Side-chain changes in a minibinder against a thioesterase domain

The target is a thioesterase domain-containing protein from Alphaproteobacteria: MMDERFREDPSPFGAHLGFRMADWREDFARFEMEIAPHHGNRYGVPHGGAYATLLDAAMGHAGCWTGDPEVKQVAFTLSLNVQYLSLPTGKRLIVEARRTGGGRATYFADGEVRDETGALIAKGSGVFRYRRQAG

The starting design is a 67-residue minibinder: DDDDDDFDDLILAILEAMAARDIDTAVRLMSRLARRSPDAAIYLIRESAGGDPDRYRELRRRVLEAQ

Here is the predicted structure of the unmutated complex.
């Protein structure tokens, strides 16, 4: 279970799309989103951009857990690749991401989007840069 | 200064070379990165291939030959 002291308020974009942080710990983040009509493309299935957004959110958090709720770390996305693999058959999307490598100022993260039935919907990989702190 | 601080700079420069479609430069930088971290180089080769397995194999081959 997530330590609620680490929970962040949703970003305006996250609140608009309806995704929430479900877990955040060292080198790992999970977000979840109920599939809604406003996610749909012309064919009524979730737009590929919704998957990309979930991957970006989870992967961008996966390297940023500090272990201390009073210490904040953020990262910028430098590169995000998405592979779109199947359509969901369920009603809820679950993205999980892990930090998989990098240096002091950059990190790599991988992510997967599944629905609640376990179907693999999309995969992501990317490179992130930690925001420089003043002093 | 140079070699220890160089790791993140190599990653950033590889991304810049790929964005510019300067594949020859990207391969040289990936080869240098591979001497520091084979895992990081493999990751960036995979990113640069964009999910195309033929492009991944060709890039990986070129990076190994540039060793």
């Amino acid at each position: 279970m997530m330590d609620e002291r680490f929970r962040e308020d949703p970003s305006p974009f996250g609140a608009h799309l309806g995704f929430r942080m479900a877990d955040w710990r060292e080198d790992f983040a999970r977000f979840e989103m109920e599939i809604a009509p406003h996610h749909g493309n012309r064919y009524g299935v979730p737009h590929g951009g919704a998957y990309a957004t979930l991957l970006d959110a989870a992967m961008g958090h996966a390297g940023c857990w500090t272990g201390d709720p009073e210490v904040k770390q953020v990262a910028f996305t430098l590169s995000l690749n998405v592979q779109y693999l199947s359509l969901p058959t369920g009603k809820r999307l679950i993205v999980e991401a892990r930090r998989t490598g990098g240096g002091r100022a950059t990190y790599f993260a991988d992510g997967e989007v599944r629905d609640e039935t376990g179907a693999l919907i999309a995969k992501g990989s990317g490179v992130f840069r930690y925001r420089r702190q003043a002093g | 200064d140079d070699d220890d601080d160089d790791f993140d700079d190599l990653i950033l420069a590889i991304l810049e070379a790929m964005a510019a479609r300067d594949i020859d430069t990207a391969v040289r930088l990936m080869s240098r990165l591979a001497r520091r971290s084979p895992d990081a180089a493999i990751y960036l080769i995979r990113e640069s291939a964009g999910g195309d397995p033929d492009r991944y194999r060709e890039l990986r081959r070129r990076v190994l030959e540039a060793q």

The site is a stretch of the target's β-sheet with an adjoining loop, G103 to A105. From the binder's first helix, D5, F7 and D8 meet this loop, while I11, L12 and L15 lie on the strands. From its third helix, A40, Y43 and L44 gather around target F108, and E47 reaches target N81 and S125. All structures here are computed, and each outcome is a judgment of the modelled interface rather than a measurement. Every step starts from, and is compared with, the best design so far, called the working design.

1. L12R sharply decreases predicted affinity. The leucine, in the first helix, rests against target T106 and R129. Arginine gives up that packing and brings its positive charge close to R129, so repulsion is a likely cause. L12 stays.

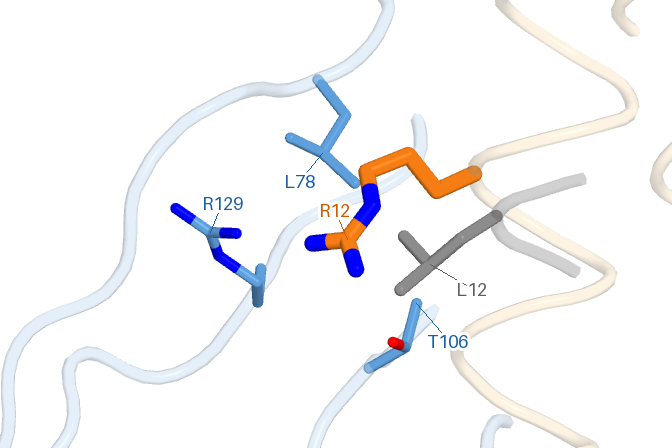
L12R beside target L78, T106 and R129, with the old side chain in gray, the new one in orange and target residues in blue. In every panel, a dashed line is a polar contact in that particular model; some don't hold up in repeat predictions, and the text doesn't count them.

2. Y43E, in the third helix, is predicted to be very harmful and is dropped. Tyrosine lies against target F108 and hydrogen-bonds to D110 and the backbone of A109 and G126. Glutamate still touches F108, but it loses those bonds and sits near the negative D110, which probably repels it.

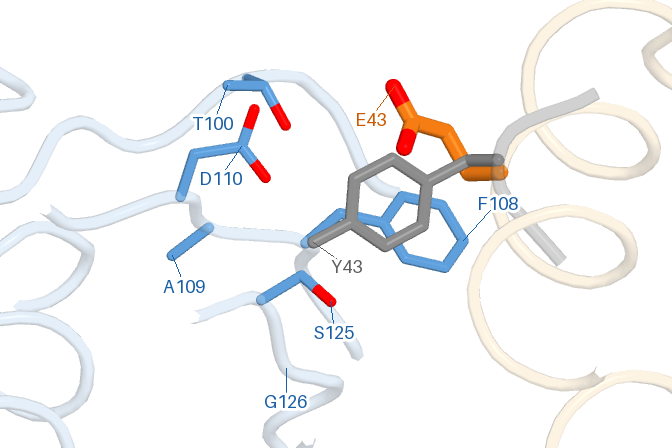
Y43E with target F108, A109, D110 and G126.

3. With I11Q, predicted affinity decreases steeply. Isoleucine presses from the first helix onto target F108, whereas the variant cannot be placed reliably on the target. A polar amide presumably makes a poor cover for the aromatic ring, and the change is discarded.

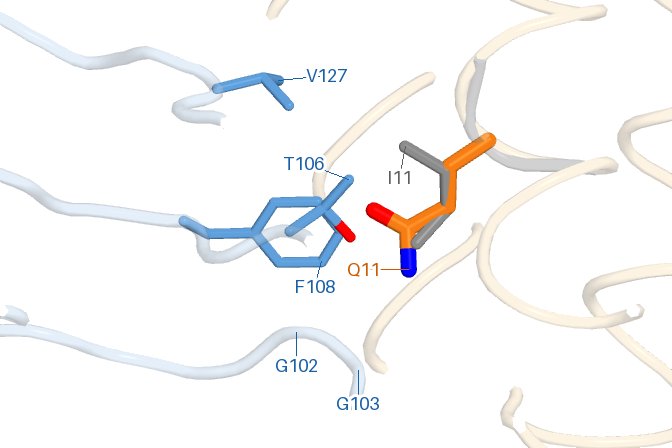
I11Q laid onto the earlier design's pose, near target T106, F108 and V127.

4. D8W brings a large decrease in predicted affinity and is not kept. Aspartate hydrogen-bonds to the backbone of target R104, A105 and T106, and to the T106 side chain. A small carboxylate suits a loop offering backbone NH groups, and a bulky indole cannot accept bonds in the same way. This may be why the variant has no dependable pose.

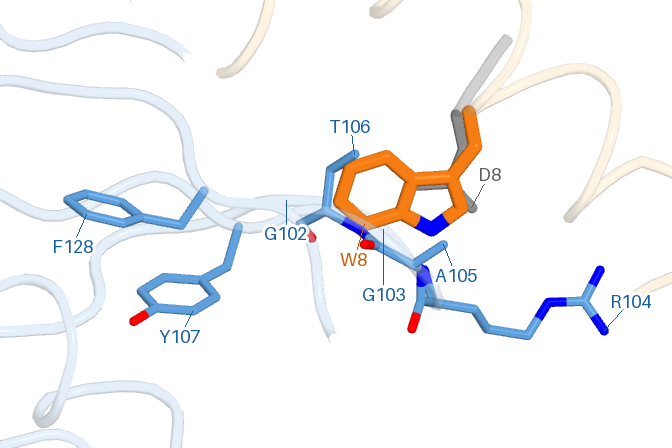
D8W overlaid on the earlier design's pose, beside target G103, R104, A105 and T106.

5. D8N is predicted to be strongly harmful. Asparagine is about the size of aspartate, yet the model no longer settles on a binding arrangement. The target loop therefore seems to need the charge or the accepting oxygens of the carboxylate as well as its shape. D8 remains.

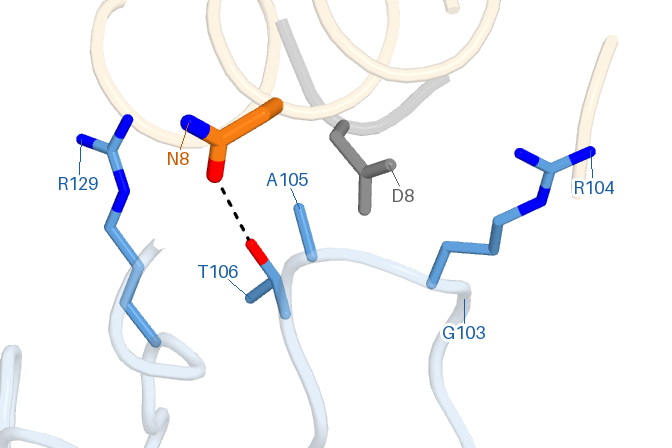
D8N with target R104, A105, T106 and R129.

6. A13G increases predicted affinity and enters the working design. Neither alanine nor glycine at this first-helix position makes a lasting contact with the target, so the contacts do not explain the gain.

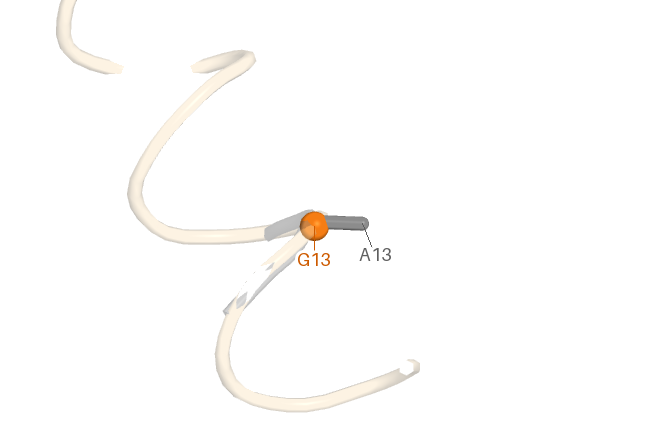
A13G, with no target residue near enough to be drawn.

7. Predicted affinity decreases greatly with L44R. The third-helix leucine belongs to the nonpolar group around target F108, and with arginine the binder's placement becomes uncertain. Burying a long, charged side chain there is probably costly, and L44 is retained.

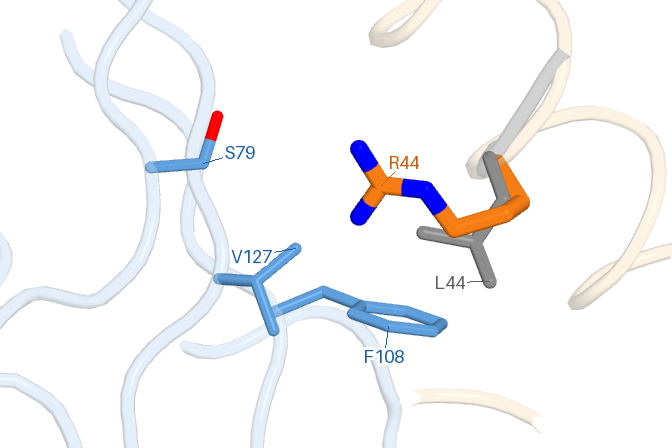
L44R superimposed on the earlier design's pose, with target S79, F108 and V127.

8. I11V is predicted to be helpful and is carried forward. Valine keeps the contact with target F108 and adds T106. Binder F7 now reaches F108 too, although binder E47 loses a hydrogen bond to target S79. A smaller side chain that remains nonpolar may let the first helix settle more snugly on the sheet.

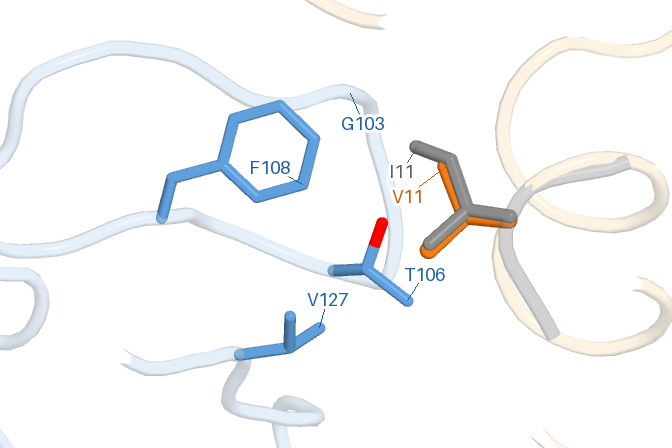
I11V among target G103, T106, F108 and V127.

9. L15V leaves predicted affinity about the same. Leucine spans target L78 and V127 from the first helix, while the shorter valine meets only V127. The L78 contact appears to add little here, and the working design keeps L15.

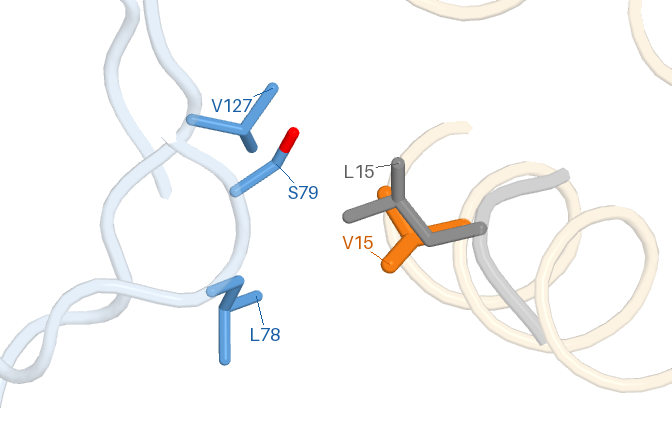
L15V facing target L78, S79 and V127.

10. G50Q is predicted to be harmless but brings no gain, so it is not adopted. This binder loop position only grazes target N81, with either glycine or glutamine.

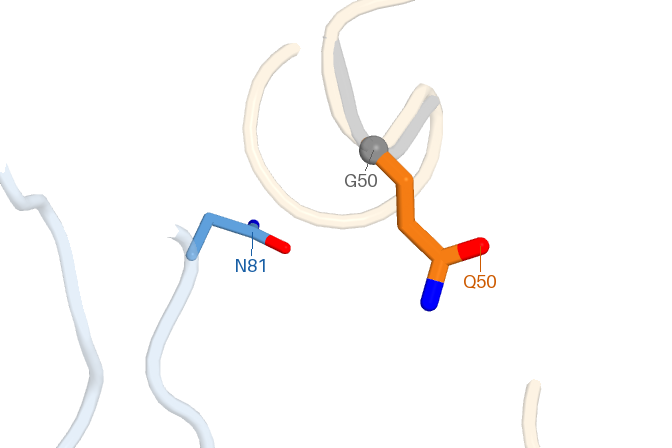
G50Q next to target N81.

11. Together, F7S and D8Y decrease predicted affinity severely, and both are dropped. In the working design, F7 covers target G102, G103 and F108, while D8 bonds to the loop backbone. The variant has no trustworthy pose. Losing either the phenyl ring or the carboxylate could be responsible, and this step cannot separate them.

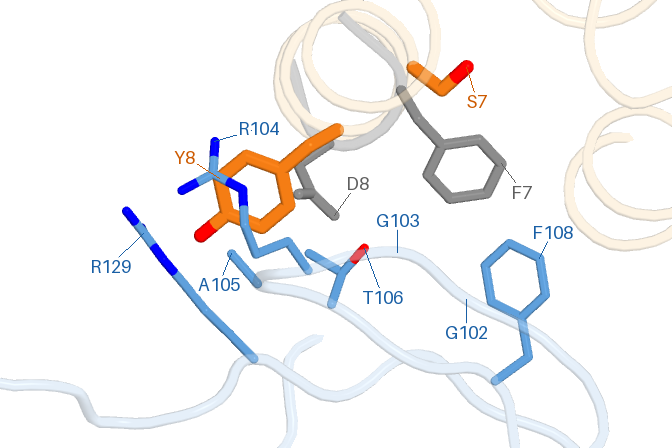
F7S and D8Y laid onto the earlier design's pose, near target G102 to T106 and F108.

12. The pair F7V and Y43K is predicted to be very harmful and is set aside. Valine keeps none of the hold that F7 has on target G102, G103 and F108. Lysine lies along target T100 and F108 but lacks the tyrosine's hydrogen bonds to A109, G126 and D110. Both losses plausibly count, and new contacts from binder E47 to target S79, G126 and V127 do not make up for them.

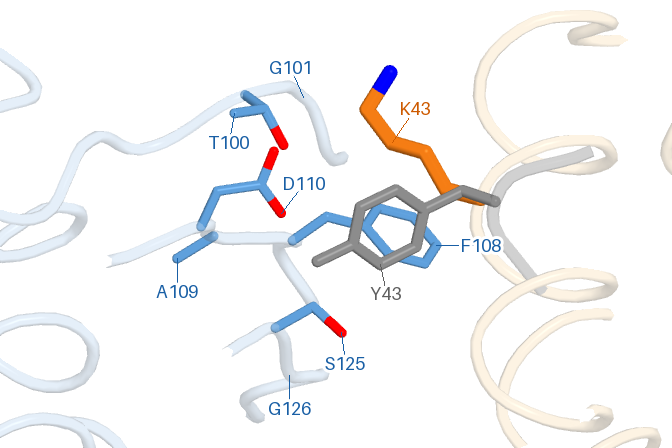
Y43K with target T100, F108, A109, D110 and G126.

13. A40V causes a steep decrease in predicted affinity. Alanine sets its methyl group from the third helix against target F108, and the valine variant finds no reliable position on the target. The space may be too tight for a branched side chain, and valine also favors helices less. A40 stays.

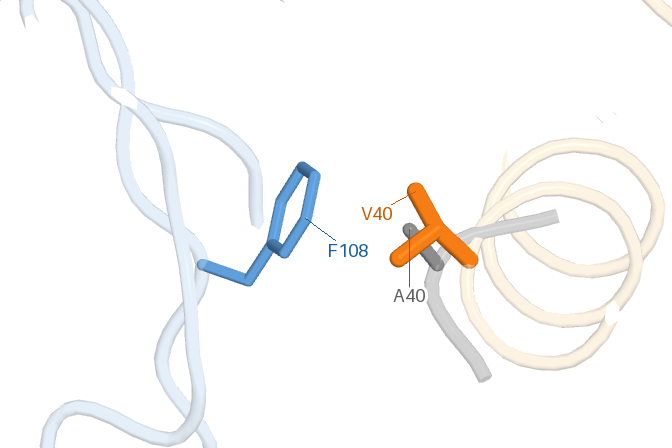
A40V beside target F108.

14. Combining F7S with V11L is predicted to be highly harmful, and neither is kept. F7 and V11 jointly cover target G102, G103, T106 and F108, while the variant's pose is too uncertain to read. Serine removes an aromatic surface and leucine alters the shape next to it, but their shares of the loss are unknown.

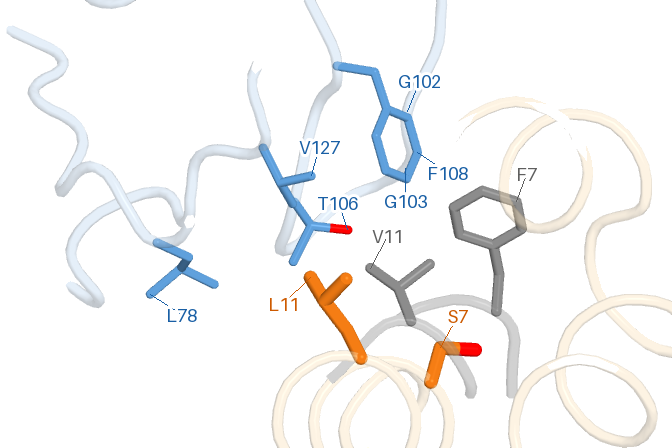
F7S and V11L with target G102, G103, T106 and F108.

15. With L12V and E47H, predicted affinity increases, and both join the working design. Valine only brushes target T106 and R129, where leucine packed, along with L78. At binder position 47, glutamate's hydrogen bonds to target N81, S125 and G126 give way to histidine's bonds to S79 and S125. The histidine also lies across target S79 to N81 and S125 to V127. Binder L15 gains contact with target S79, and binder Y43 gains packing against target A109 and S125 while losing its bond to D110. A flat, polar ring bridging neighboring strands is a plausible source of the gain, though neither change is tested alone.

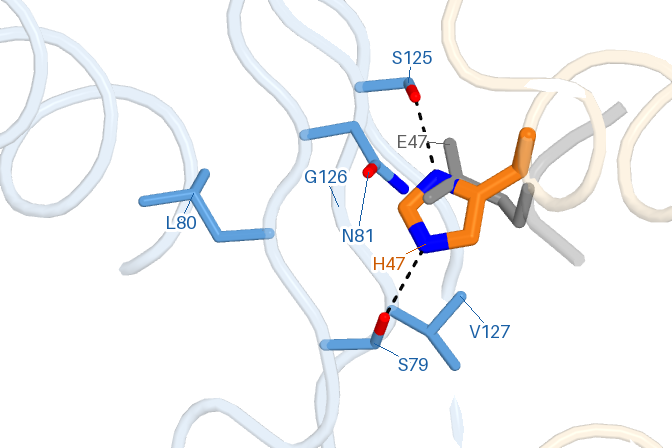
E47H with target S79, L80, N81, S125, G126 and V127.

16. D8Y with L15V decreases predicted affinity, so the working design stands. Tyrosine leans on target A105, T106 and R129 but makes none of aspartate's hydrogen bonds. Valine keeps target S79 and V127 and lets go of L78. Since L15V alone makes little difference in step 9, on an earlier design, D8Y is the likelier cause.

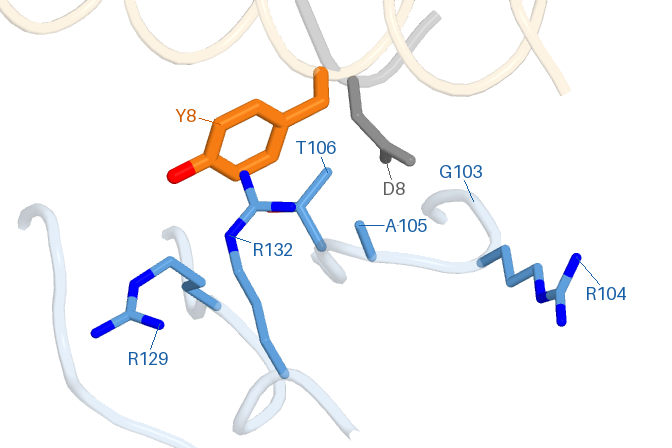
D8Y near target R104, A105, T106 and R129.

17. D8I is predicted to be harmful and is not adopted. Isoleucine also touches target A105, T106 and R129, and binder D4 gains a salt bridge to target R104. The aspartate's hydrogen bonds are gone, however, and these new contacts apparently cannot replace them.

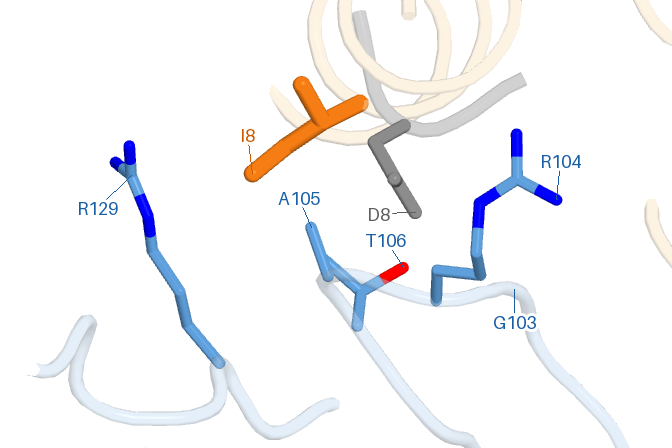
D8I with target R104, A105, T106 and R129.

18. G50Q, now made on the updated working design, leaves predicted affinity essentially unchanged. Glycine skims target N81 and Q83, whereas glutamine packs against N81. The closer contact seems to be worth little, and G50 remains.

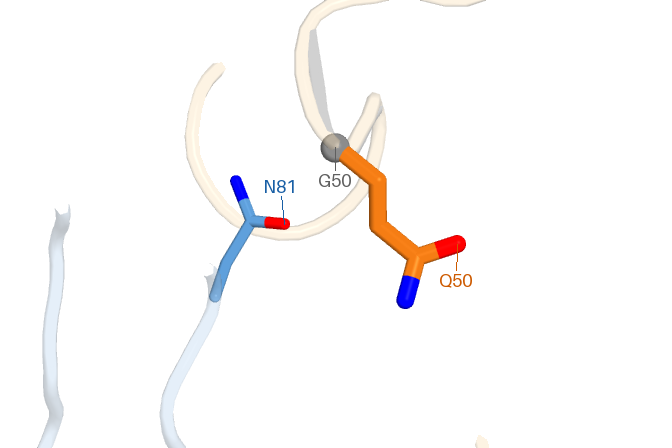
G50Q alongside target N81.

The best design overall comes from step 15 and carries I11V, L12V, A13G and E47H: DDDDDDFDDLVVGILEAMAARDIDTAVRLMSRLARRSPDAAIYLIRHSAGGDPDRYRELRRRVLEAQ

Its predicted affinity is far higher than that of the starting design, and its interface is modelled with confidence. In it, binder D4 rests against target R104, and binder R46 forms a salt bridge with target D110.

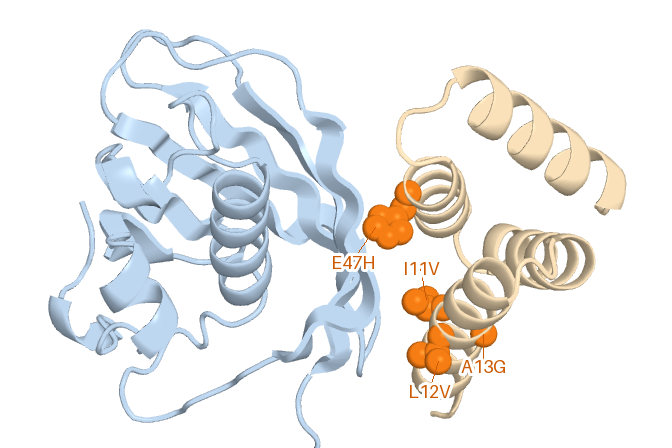
The whole final complex, with the target in pale blue, the binder in pale orange and the side chains that differ from the start as orange spheres.

Against this target, the predictions favor an aspartate at binder position 8, bonded to the backbone of target R104 to T106. Amide, aliphatic and aromatic replacements all fare worse. They also favor a close-fitting nonpolar group around target F108: phenylalanine at 7, valine at 11, a small alanine at 40, leucine at 44, and tyrosine at 43, which also bonds to the target backbone. The case for F7 rests on paired changes, as does the case for a histidine at 47 spanning the strands alongside valine at 12. Glycine at 13 is favored for no evident reason, while valine at 15 and glutamine at 50 are tolerated.

The predictions argue against positive charge at binder position 12 near target R129, and against negative charge at 43 near target D110. Around target F108, they disfavor a polar side chain at 11, a charged one at 44 and added bulk at 40.